User: Which surface of bacterial acyl carrier protein does this nanobody cover?

The target sequence is MDSKLQKIFAETIGISIDKIADDLKYSSIPEWDSITHMTLIAVIEQEFDIMIDAEDVIDMNSFAKAKEIVAKYMD

The starting nanobody is QVQLVESGGGLVQPGGSLRLSCAASGFTFRTSDMSWVRQAPGEGFEWVSSILRGGSVVDGDSAKGRFTTSRDDAKNTLYLQMSNLQPEDTGVYYCATIRVDDDLSPSWSWGQGTQVTVSS

The two are predicted to dock like this:
């Protein structure tokens, strides 16, 4: 789960996979902006076959948070 | 073959209201996330809002308190109700959707846009 999510982040945001760490935050790099964020949500929903609620879309502001949120829907 | 056609733009005075529509075809609208994006003259694109499949709305800063995004899945139509419009809201408003292929390759589709002009 975590390595697949890391790959999704790297490919969608367009940065090296070794930059995808728990402390990577939304808007801390120019590559992770609002359009890329919604792209990321769509890719995550497709890969994991989940429907992320709007509150969780807003709350997904770091890679660490993304892992927590996706794990919540995988139960 | 994805087609998105915006309408409802026009000239309006400050404080006025407009309702934009986006007619969609060529994909399964009901299961797609939809977005409104705008571009002011000489500026980059600004995300206005998204409405997820299932109807949950995520608003950008420019939409909060003034714009209401909705969808009618039976009519394959996305709406943006704009109120209390100001000159800063002037721009071209685009309907957009994202498709993710089986290999997780994302692609955005955009309409032609509809012009909104707020001028006294």
């Amino acid at each position: 789960m975590d390595s697949k999510l890391q790959k999704i982040f790297a490919e969608t945001i367009g940065i090296s996979i070794d930059k995808i760490a728990d402390d990577l935050k939304y808007s801390s790099i120019p590559e992770w902006d609002s359009i890329t964020h919604m792209t990321l949500i769509a890719v995550i929903e497709q890969e994991f076959d989940i429907m992320i609620d709007a509150e969780d879309v807003i709350d997904m502001n770091s890679f660490a948070k993304a892992k927590e949120i996706v794990a919540k829907y995988m139960d | 073959q994805v087609q998105l056609v915006e309408s409802g733009g026009g000239l309006v005075q400050p404080g006025g209201s407009l309702r934009l529509s986006c007619a969609a075809s060529g994909f399964t609208f009901r299961t797609s996330d939809m977005s409104w994006v705008r571009q002011a003259p000489g500026e980059g694109f600004e995300w206005v809002s998204s409405i997820l499949r299932g109807g949950s709305v995520v608003d950008g800063d420019s939409a909060k308190g003034r714009f209401t995004t909705s969808r009618d899945d039976a009519k394959n139509t996305l709406y943006l109700q704009m109120s209390n419009l100001q000159p800063e809201d002037t721009g071209v408003y685009y309907c957009a959707t994202i498709r993710v292929d089986d290999d997780l390759s994302p692609s955005w589709s955009w309409g032609q846009g509809t012009q909104v002009t707020v001028s006294s």

Reply: The site is mostly helical. It takes in the target's I8, a stretch from S34 to E47, the I50 to D53 loop, and A54, V57 and I58 beyond it. Hydrophobic side chains mingle there with acidic ones. The starting nanobody itself has no reliable pose. All structures and binding effects here are computed predictions, not experimental findings.

Numbering runs sequentially along each chain, without an antibody scheme. Every substitution is in the nanobody, and each mutant is compared with the reference, the best design so far.

User: What does D33->I in CDR1 do?

Reply: Without a starting pose, D33 has no contacts to assign. Computed binding goes up, and this mutant becomes the reference. I33 rests against target M38 and A42. Replacing a carboxylate with a hydrocarbon probably spares the cost of burying a charge on that nonpolar patch.

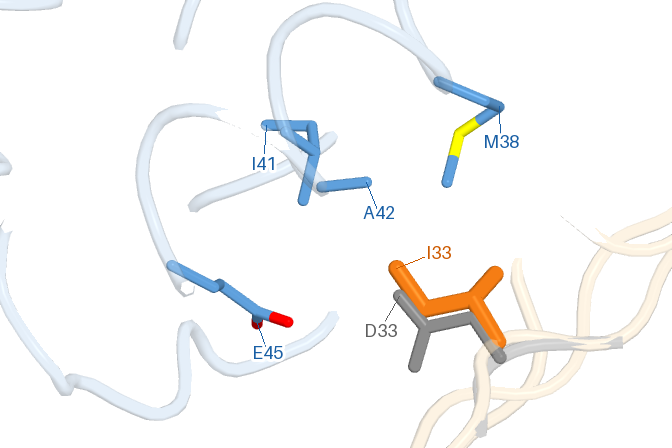
D33->I is shown with target M38, I41, A42 and E45, with the old side chain gray, the new one orange and target residues blue, as in all close-ups. These views use one predicted model apiece and draw its polar contacts as dashes; the text counts only contacts that most of the models share.

User: How about S50->V, R53->F and V58->D in CDR2, with W108->L in CDR3?

Reply: On the target, S50 touches M38, R53 touches M51, and V58 meets A54, V57 and I58. W108 covers target I35 and M38 and hydrogen-bonds to T39. Predicted binding is far weaker, with no dependable pose. Putting a charge on a hydrophobic patch and removing the indole are both plausible causes, though neither is isolated.

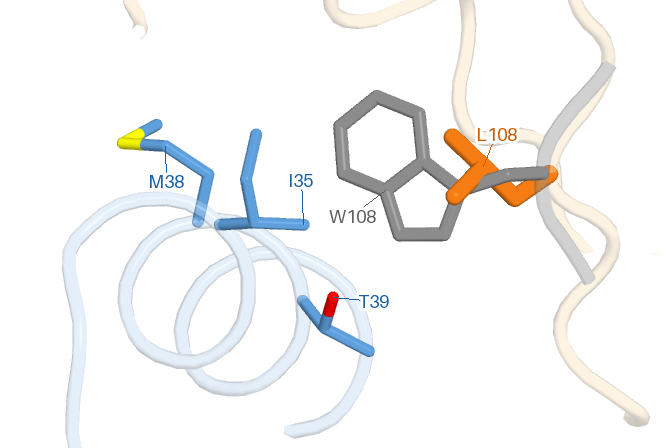
W108->L, laid onto the reference's pose, is shown with target I35, M38 and T39.

User: What happens with P106->L in CDR3?

Reply: P106 sits against target T39 and V43. Computed binding goes down sharply, and the mutant cannot be placed with confidence. Leucine is also hydrophobic, so what matters may be proline's compact ring or its restraint on the backbone.

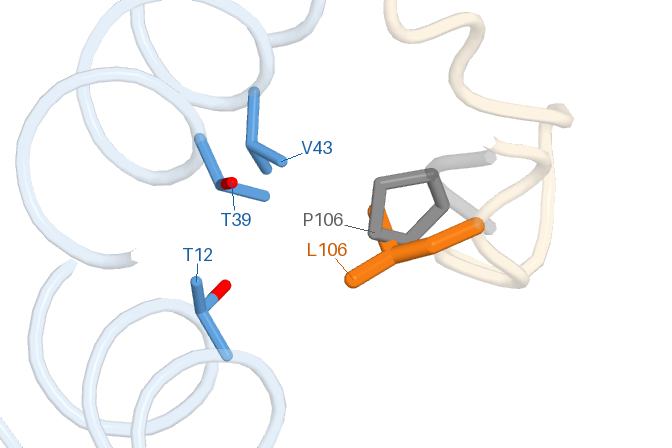
P106->L is shown with target T12, T39 and V43.

User: And I98->L, also in CDR3?

Reply: I98 touches target T39 and A42. Predicted binding is weaker. L98 keeps the same partners, so the contacts don't explain the loss. Isoleucine's branch near the backbone may suit the loop better.

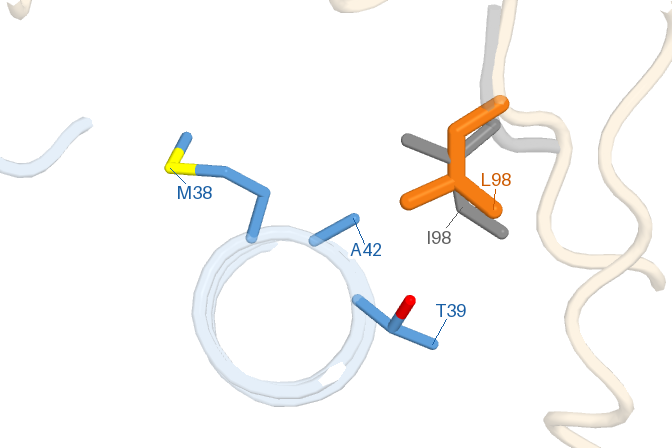
I98->L is shown with target M38, T39 and A42.

User: What about S50->I with G54->L in CDR2?

Reply: S50 lies against target M38, while G54 only grazes target M51. Computed binding goes down a long way, and no clear pose remains. Both side chains grow, so crowding is possible, but either could be responsible.

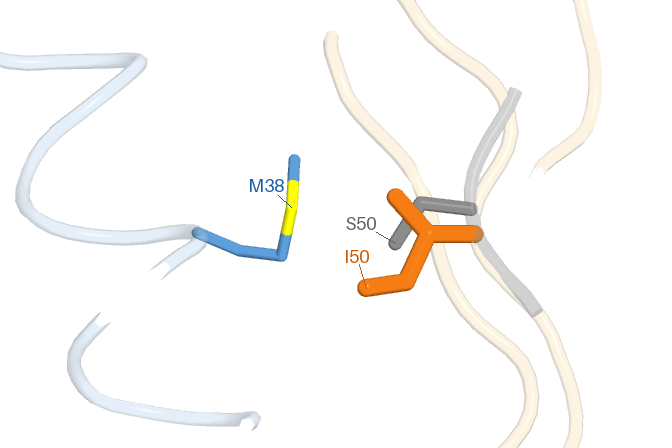
S50->I is shown with target M38.

User: Suppose R53->G comes with D101->P, L104->D and P106->Y in CDR3?

Reply: R53 contacts target M51, and D101 brushes target Q46. L104 lies on target V43, Q46 and E47, and P106 on T39 and V43. This mutant's predicted binding is much weaker, and its placement is uncertain. An aspartate beside target E47 could be repelled, and moving a proline could reshape CDR3, but the effects can't be separated.

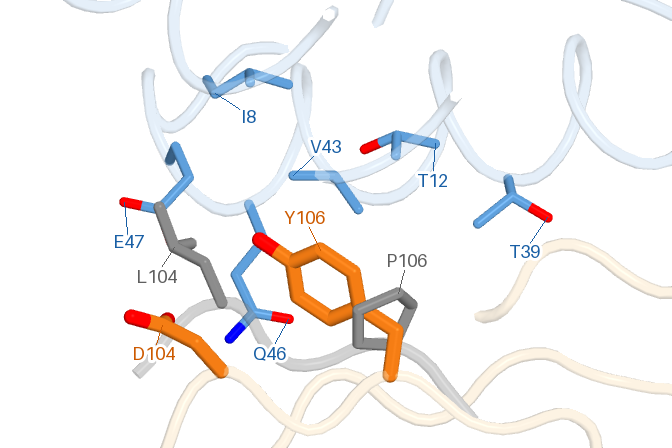
P106->Y and L104->D are shown with target I8, T12, T39, V43, Q46 and E47.

User: How does V58->L fare together with I98->L?

Reply: V58 nestles against target A54, V57 and I58, and I98 against target T39 and A42. Computed binding goes down, without a trustworthy pose. I98->L is already unfavorable alone, so the share of V58->L is unclear.

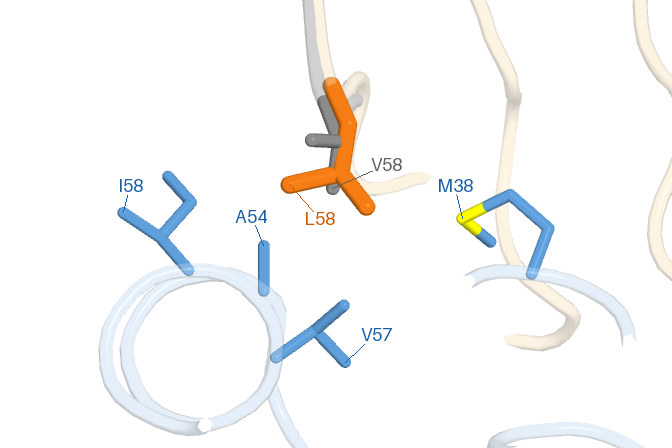
V58->L is shown with target M38, A54, V57 and I58.

User: What of G54->T in CDR2 with S107->L in CDR3?

Reply: G54 skims target M51, and S107 has no lasting contact. Predicted binding is stronger, and the pair joins D33->I in the reference. T54 packs against target M51 and D53 and hydrogen-bonds to D53. Nearby, nanobody S56 also bonds to target D53, and L52 gains target D53 and V57. Nanobody W47 loses target I35, and I98 loses T39.

Threonine's methyl and hydroxyl suit a spot that is part greasy, part acidic. Since L107 makes no steady contact, T54 is the likelier contributor, although it is not tested alone.

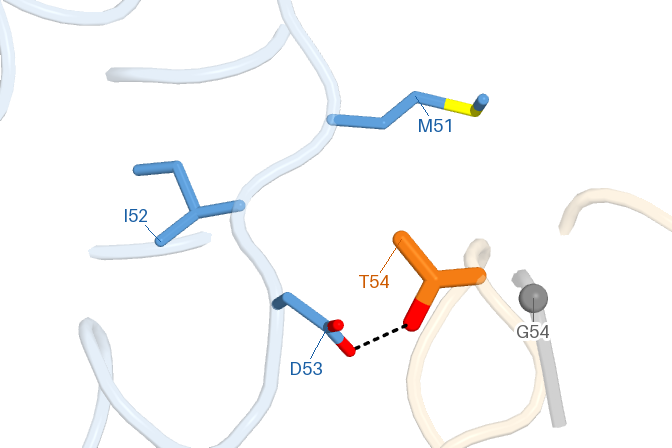
G54->T is shown with target M51, I52 and D53.

User: What does R53->Y do?

Reply: In the current reference, R53 forms a salt bridge with target E45 and leans on M51. Predicted binding is far weaker, and the pose becomes unreliable. Tyrosine cannot pair charges with the glutamate, and its stiff ring may fit poorly where a flexible chain lies.

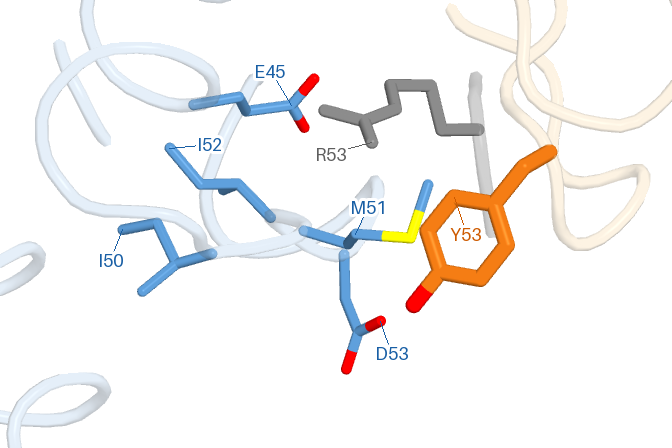
R53->Y is shown with target E45, I50, M51, I52 and D53.

User: And P106->L on this reference?

Reply: P106 still rests on target T39 and V43. Computed binding again goes down steeply. L106 keeps both partners, and nanobody V100 gains a backbone hydrogen bond to target Q46. However, V100 loses target A42, and in CDR2, T54 and S56 lose their packing on target D53 and A54, respectively. Such scattered changes suggest that proline helps seat the whole nanobody.

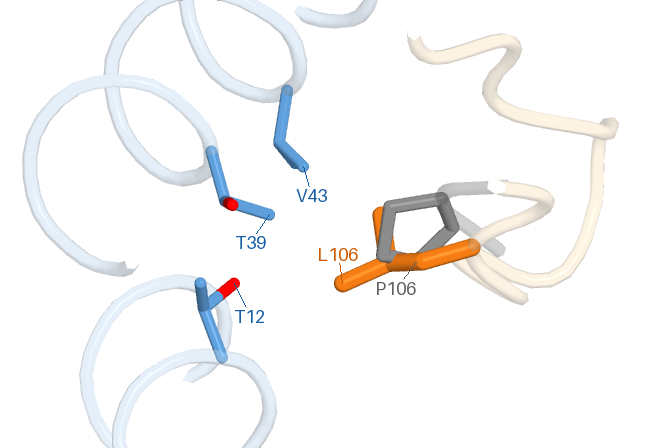
P106->L is shown with target T12, T39 and V43.

User: What about S50->N with S56->A in CDR2?

Reply: S50 touches target M38, while S56 hydrogen-bonds to target D53 and lies against A54. Predicted binding is much weaker. N50 still meets target M38, but A56 hardly reaches A54, and nanobody L52 and T54 both let go of target D53. The missing hydroxyl may unravel the contacts around that aspartate, though N50 could contribute.

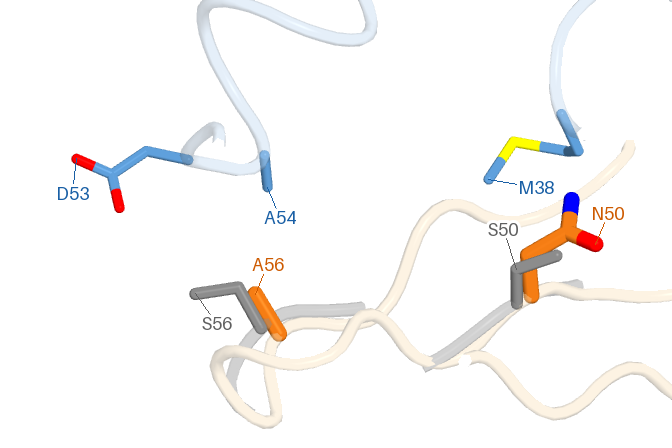
S56->A and S50->N are shown with target M38, D53 and A54.

User: How does R53->S compare?

Reply: R53 pairs with target E45 and packs against M51. With serine, computed binding goes down. S53 hydrogen-bonds to target E45 but no longer covers M51. Nanobody I33 gains target I41, while S56 loses target A54. A neutral hydrogen bond seems only a partial replacement for arginine's charge and reach, which could explain why serine costs less than tyrosine.

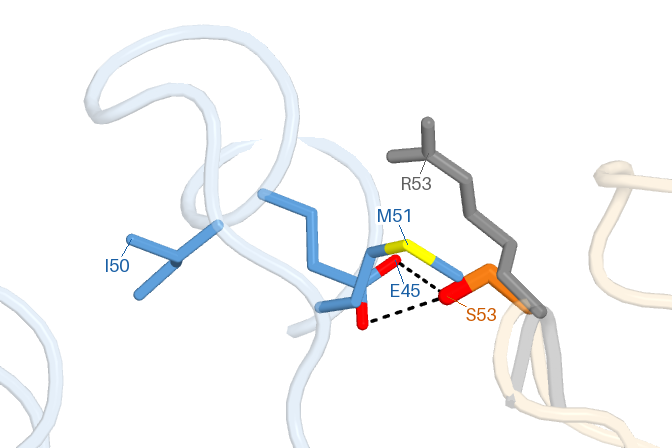
R53->S is shown with target E45, I50 and M51.

User: What if S50->I, S56->R, V57->W and L104->T come together?

Reply: S50 meets target M38, and S56 meets target D53 and A54. The nanobody's V57, in CDR2, brushes target A54, and L104 spans target I8, V43, Q46 and E47. Computed binding goes down heavily, leaving no credible pose. Extra bulk may crowd CDR2 while threonine underfills leucine's place, but no single cause can be picked out.

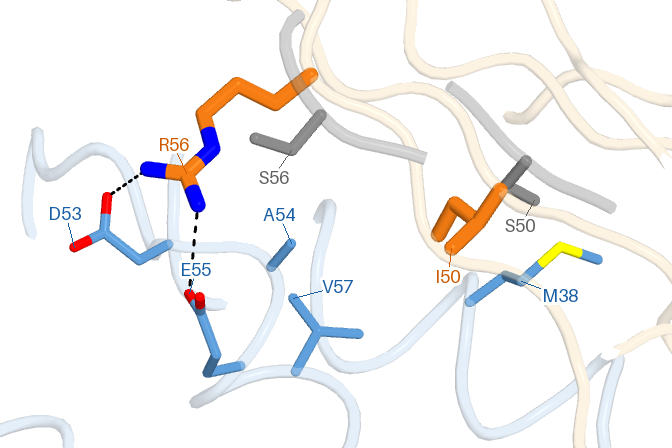
S56->R and S50->I are shown with target M38, D53, A54, E55 and V57.

User: What does V100->E do in CDR3?

Reply: V100 is tucked against target A42, V43 and Q46. Predicted binding is far weaker, and no pose is well supported. Glutamate probably has to shed water on a largely nonpolar spot, with no positive partner and with acidic target residues nearby.

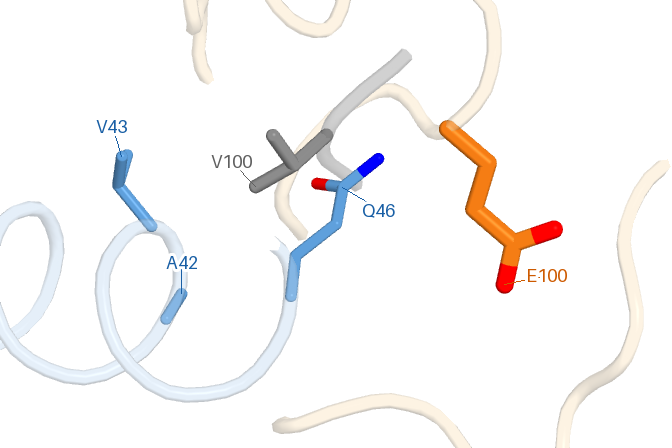
V100->E is shown with target A42, V43 and Q46.

User: And W108->D?

Reply: W108 lies across target I35 and M38 and hydrogen-bonds to T39. Computed binding goes down markedly. D108 only grazes target T39. Nanobody I98 picks up target M38 and T39, but T54 loses its packing on target D53, and L104 loses Q46. A short, charged side chain evidently supplies neither the indole's broad hydrophobic face nor its hydrogen bond donor.

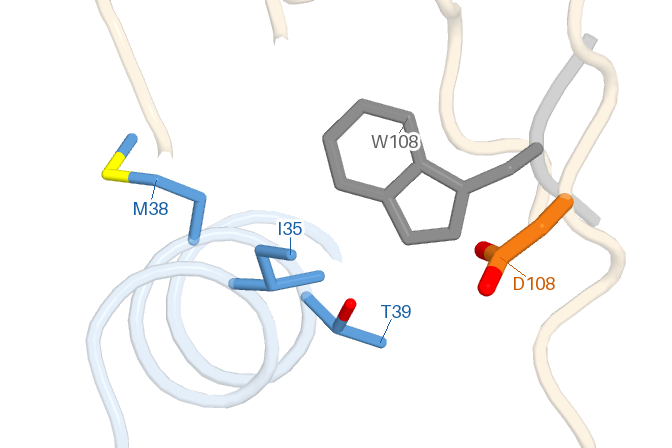
W108->D is shown with target I35, M38 and T39.

User: How about L52->M in CDR2, with D102->R, D103->Y and S105->N in CDR3?

Reply: L52 touches target D53, A54 and V57. D102 skims target Q46, while D103 and S105 have no regular partners. Computed binding goes up, and all four substitutions enter the reference. M52 trades target D53 for M38 while keeping A54 and V57, and nanobody S56 gains a hydrogen bond to the backbone of target A54. The CDR3 replacements stay as peripheral as before.

Flexible methionine may fit the hydrophobic patch better, and swapping out the aspartates may ease repulsion from this acidic target. Neither explanation is isolated.

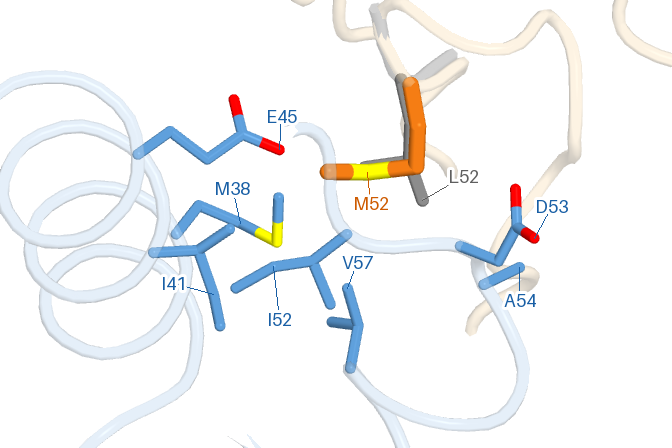
L52->M is shown with target M38, I41, E45, I52, D53, A54 and V57.

User: What happens with D101->W and R102->Y?

Reply: Both old CDR3 residues make only glancing contact with target Q46. Predicted binding is weaker. Neither ring finds a steady partner, and nanobody L104 loses target Q46 as well. The loop may shift, or miss arginine's positive charge.

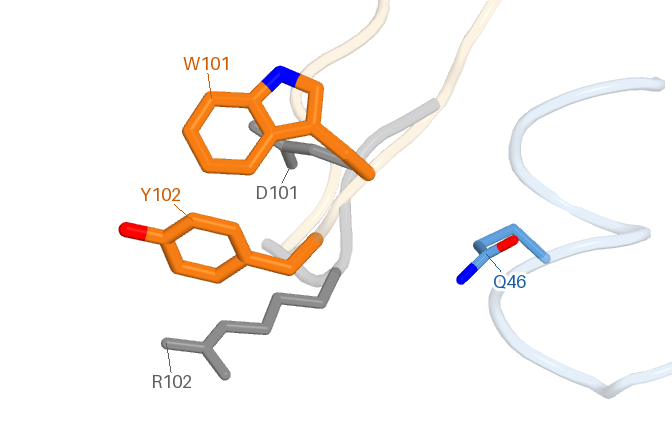
R102->Y and D101->W are shown with target Q46.

User: What about I98->L with L104->Q?

Reply: I98 now touches target A42, and L104 spans target I8, V43, Q46 and E47. Computed binding goes down substantially. L98 adds target T39, and nanobody V100 gains a backbone hydrogen bond to target Q46. Q104 lies against target E47 and hydrogen-bonds to it, but gives up I8, V43 and Q46. The polar gains probably cannot repay the lost hydrophobic packing, although I98->L may share the blame.

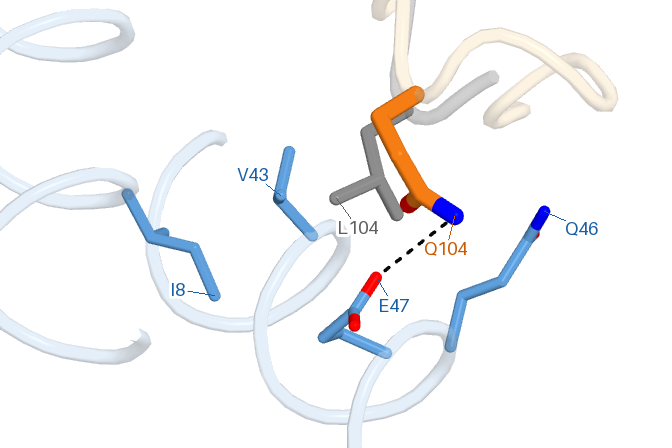
L104->Q is shown with target I8, V43, Q46 and E47.

User: And I33->E, S50->T, R53->N and L104->M together?

Reply: I33 rests on target A42, S50 on target M38, and L104 on target I8, V43, Q46 and E47. R53 pairs with target E45, packs against M51 and hydrogen-bonds to the backbone of I50. Predicted binding is much weaker, with no convincing pose. Restoring an acid at position 33 and removing the arginine are plausible causes, given their earlier single substitutions. The other two can't be judged separately.

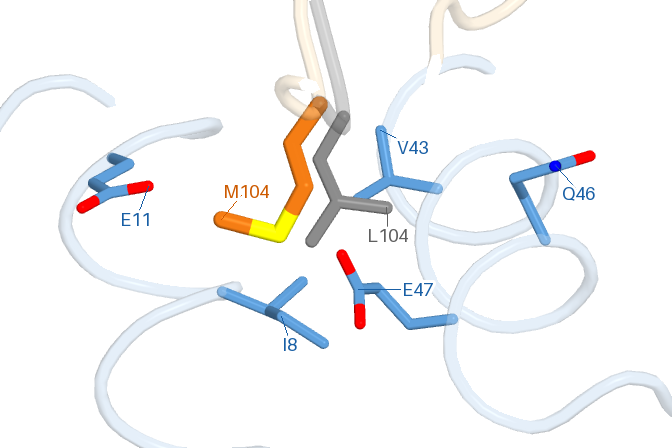
L104->M is shown with target I8, E11, V43, Q46 and E47.

User: Which design comes out best overall?

Reply: It is the reference carrying D33->I, L52->M, G54->T, D102->R, D103->Y, S105->N and S107->L. Its predicted binding is far stronger than the start's, though confidence in the modelled interface is only moderate.

Its sequence is QVQLVESGGGLVQPGGSLRLSCAASGFTFRTSIMSWVRQAPGEGFEWVSSIMRTGSVVDGDSAKGRFTTSRDDAKNTLYLQMSNLQPEDTGVYYCATIRVDRYLNPLWSWGQGTQVTVSS

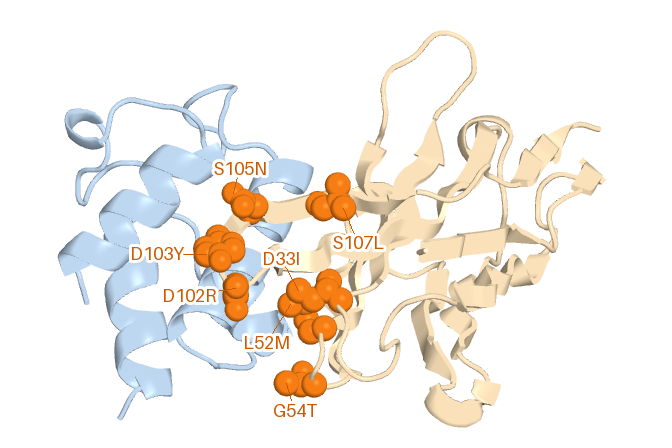
The whole final complex is shown with the target pale blue, the nanobody pale orange, and side chains that differ from the start as orange spheres.

User: So what does this target want from a binder?

Reply: The predictions favor hydrophobic cover along the helix running from target I35 to V43. Nanobody I33, I98 and V100 gather around target A42, P106 sits on T39 and V43, and L104 reaches target I8. W108 and framework W47 cover target I35 and M38, with W108 also bonding to T39. M52 and V58 extend the cover to target A54 and V57.

At the acidic edge, they favor arginine at nanobody position 53 for target E45, and small hydroxyl residues at 54 and 56 near target D53 and A54. Serine stays at position 50, although its larger replacements appear only in combinations.

They argue against acids at nanobody positions 33, 100 and 108, against tyrosine or serine at 53, and, less certainly, against polar residues at 104. Hydrophobicity alone is not enough, since leucine in place of I98 or P106 weakens predicted binding even when it touches the same target residues.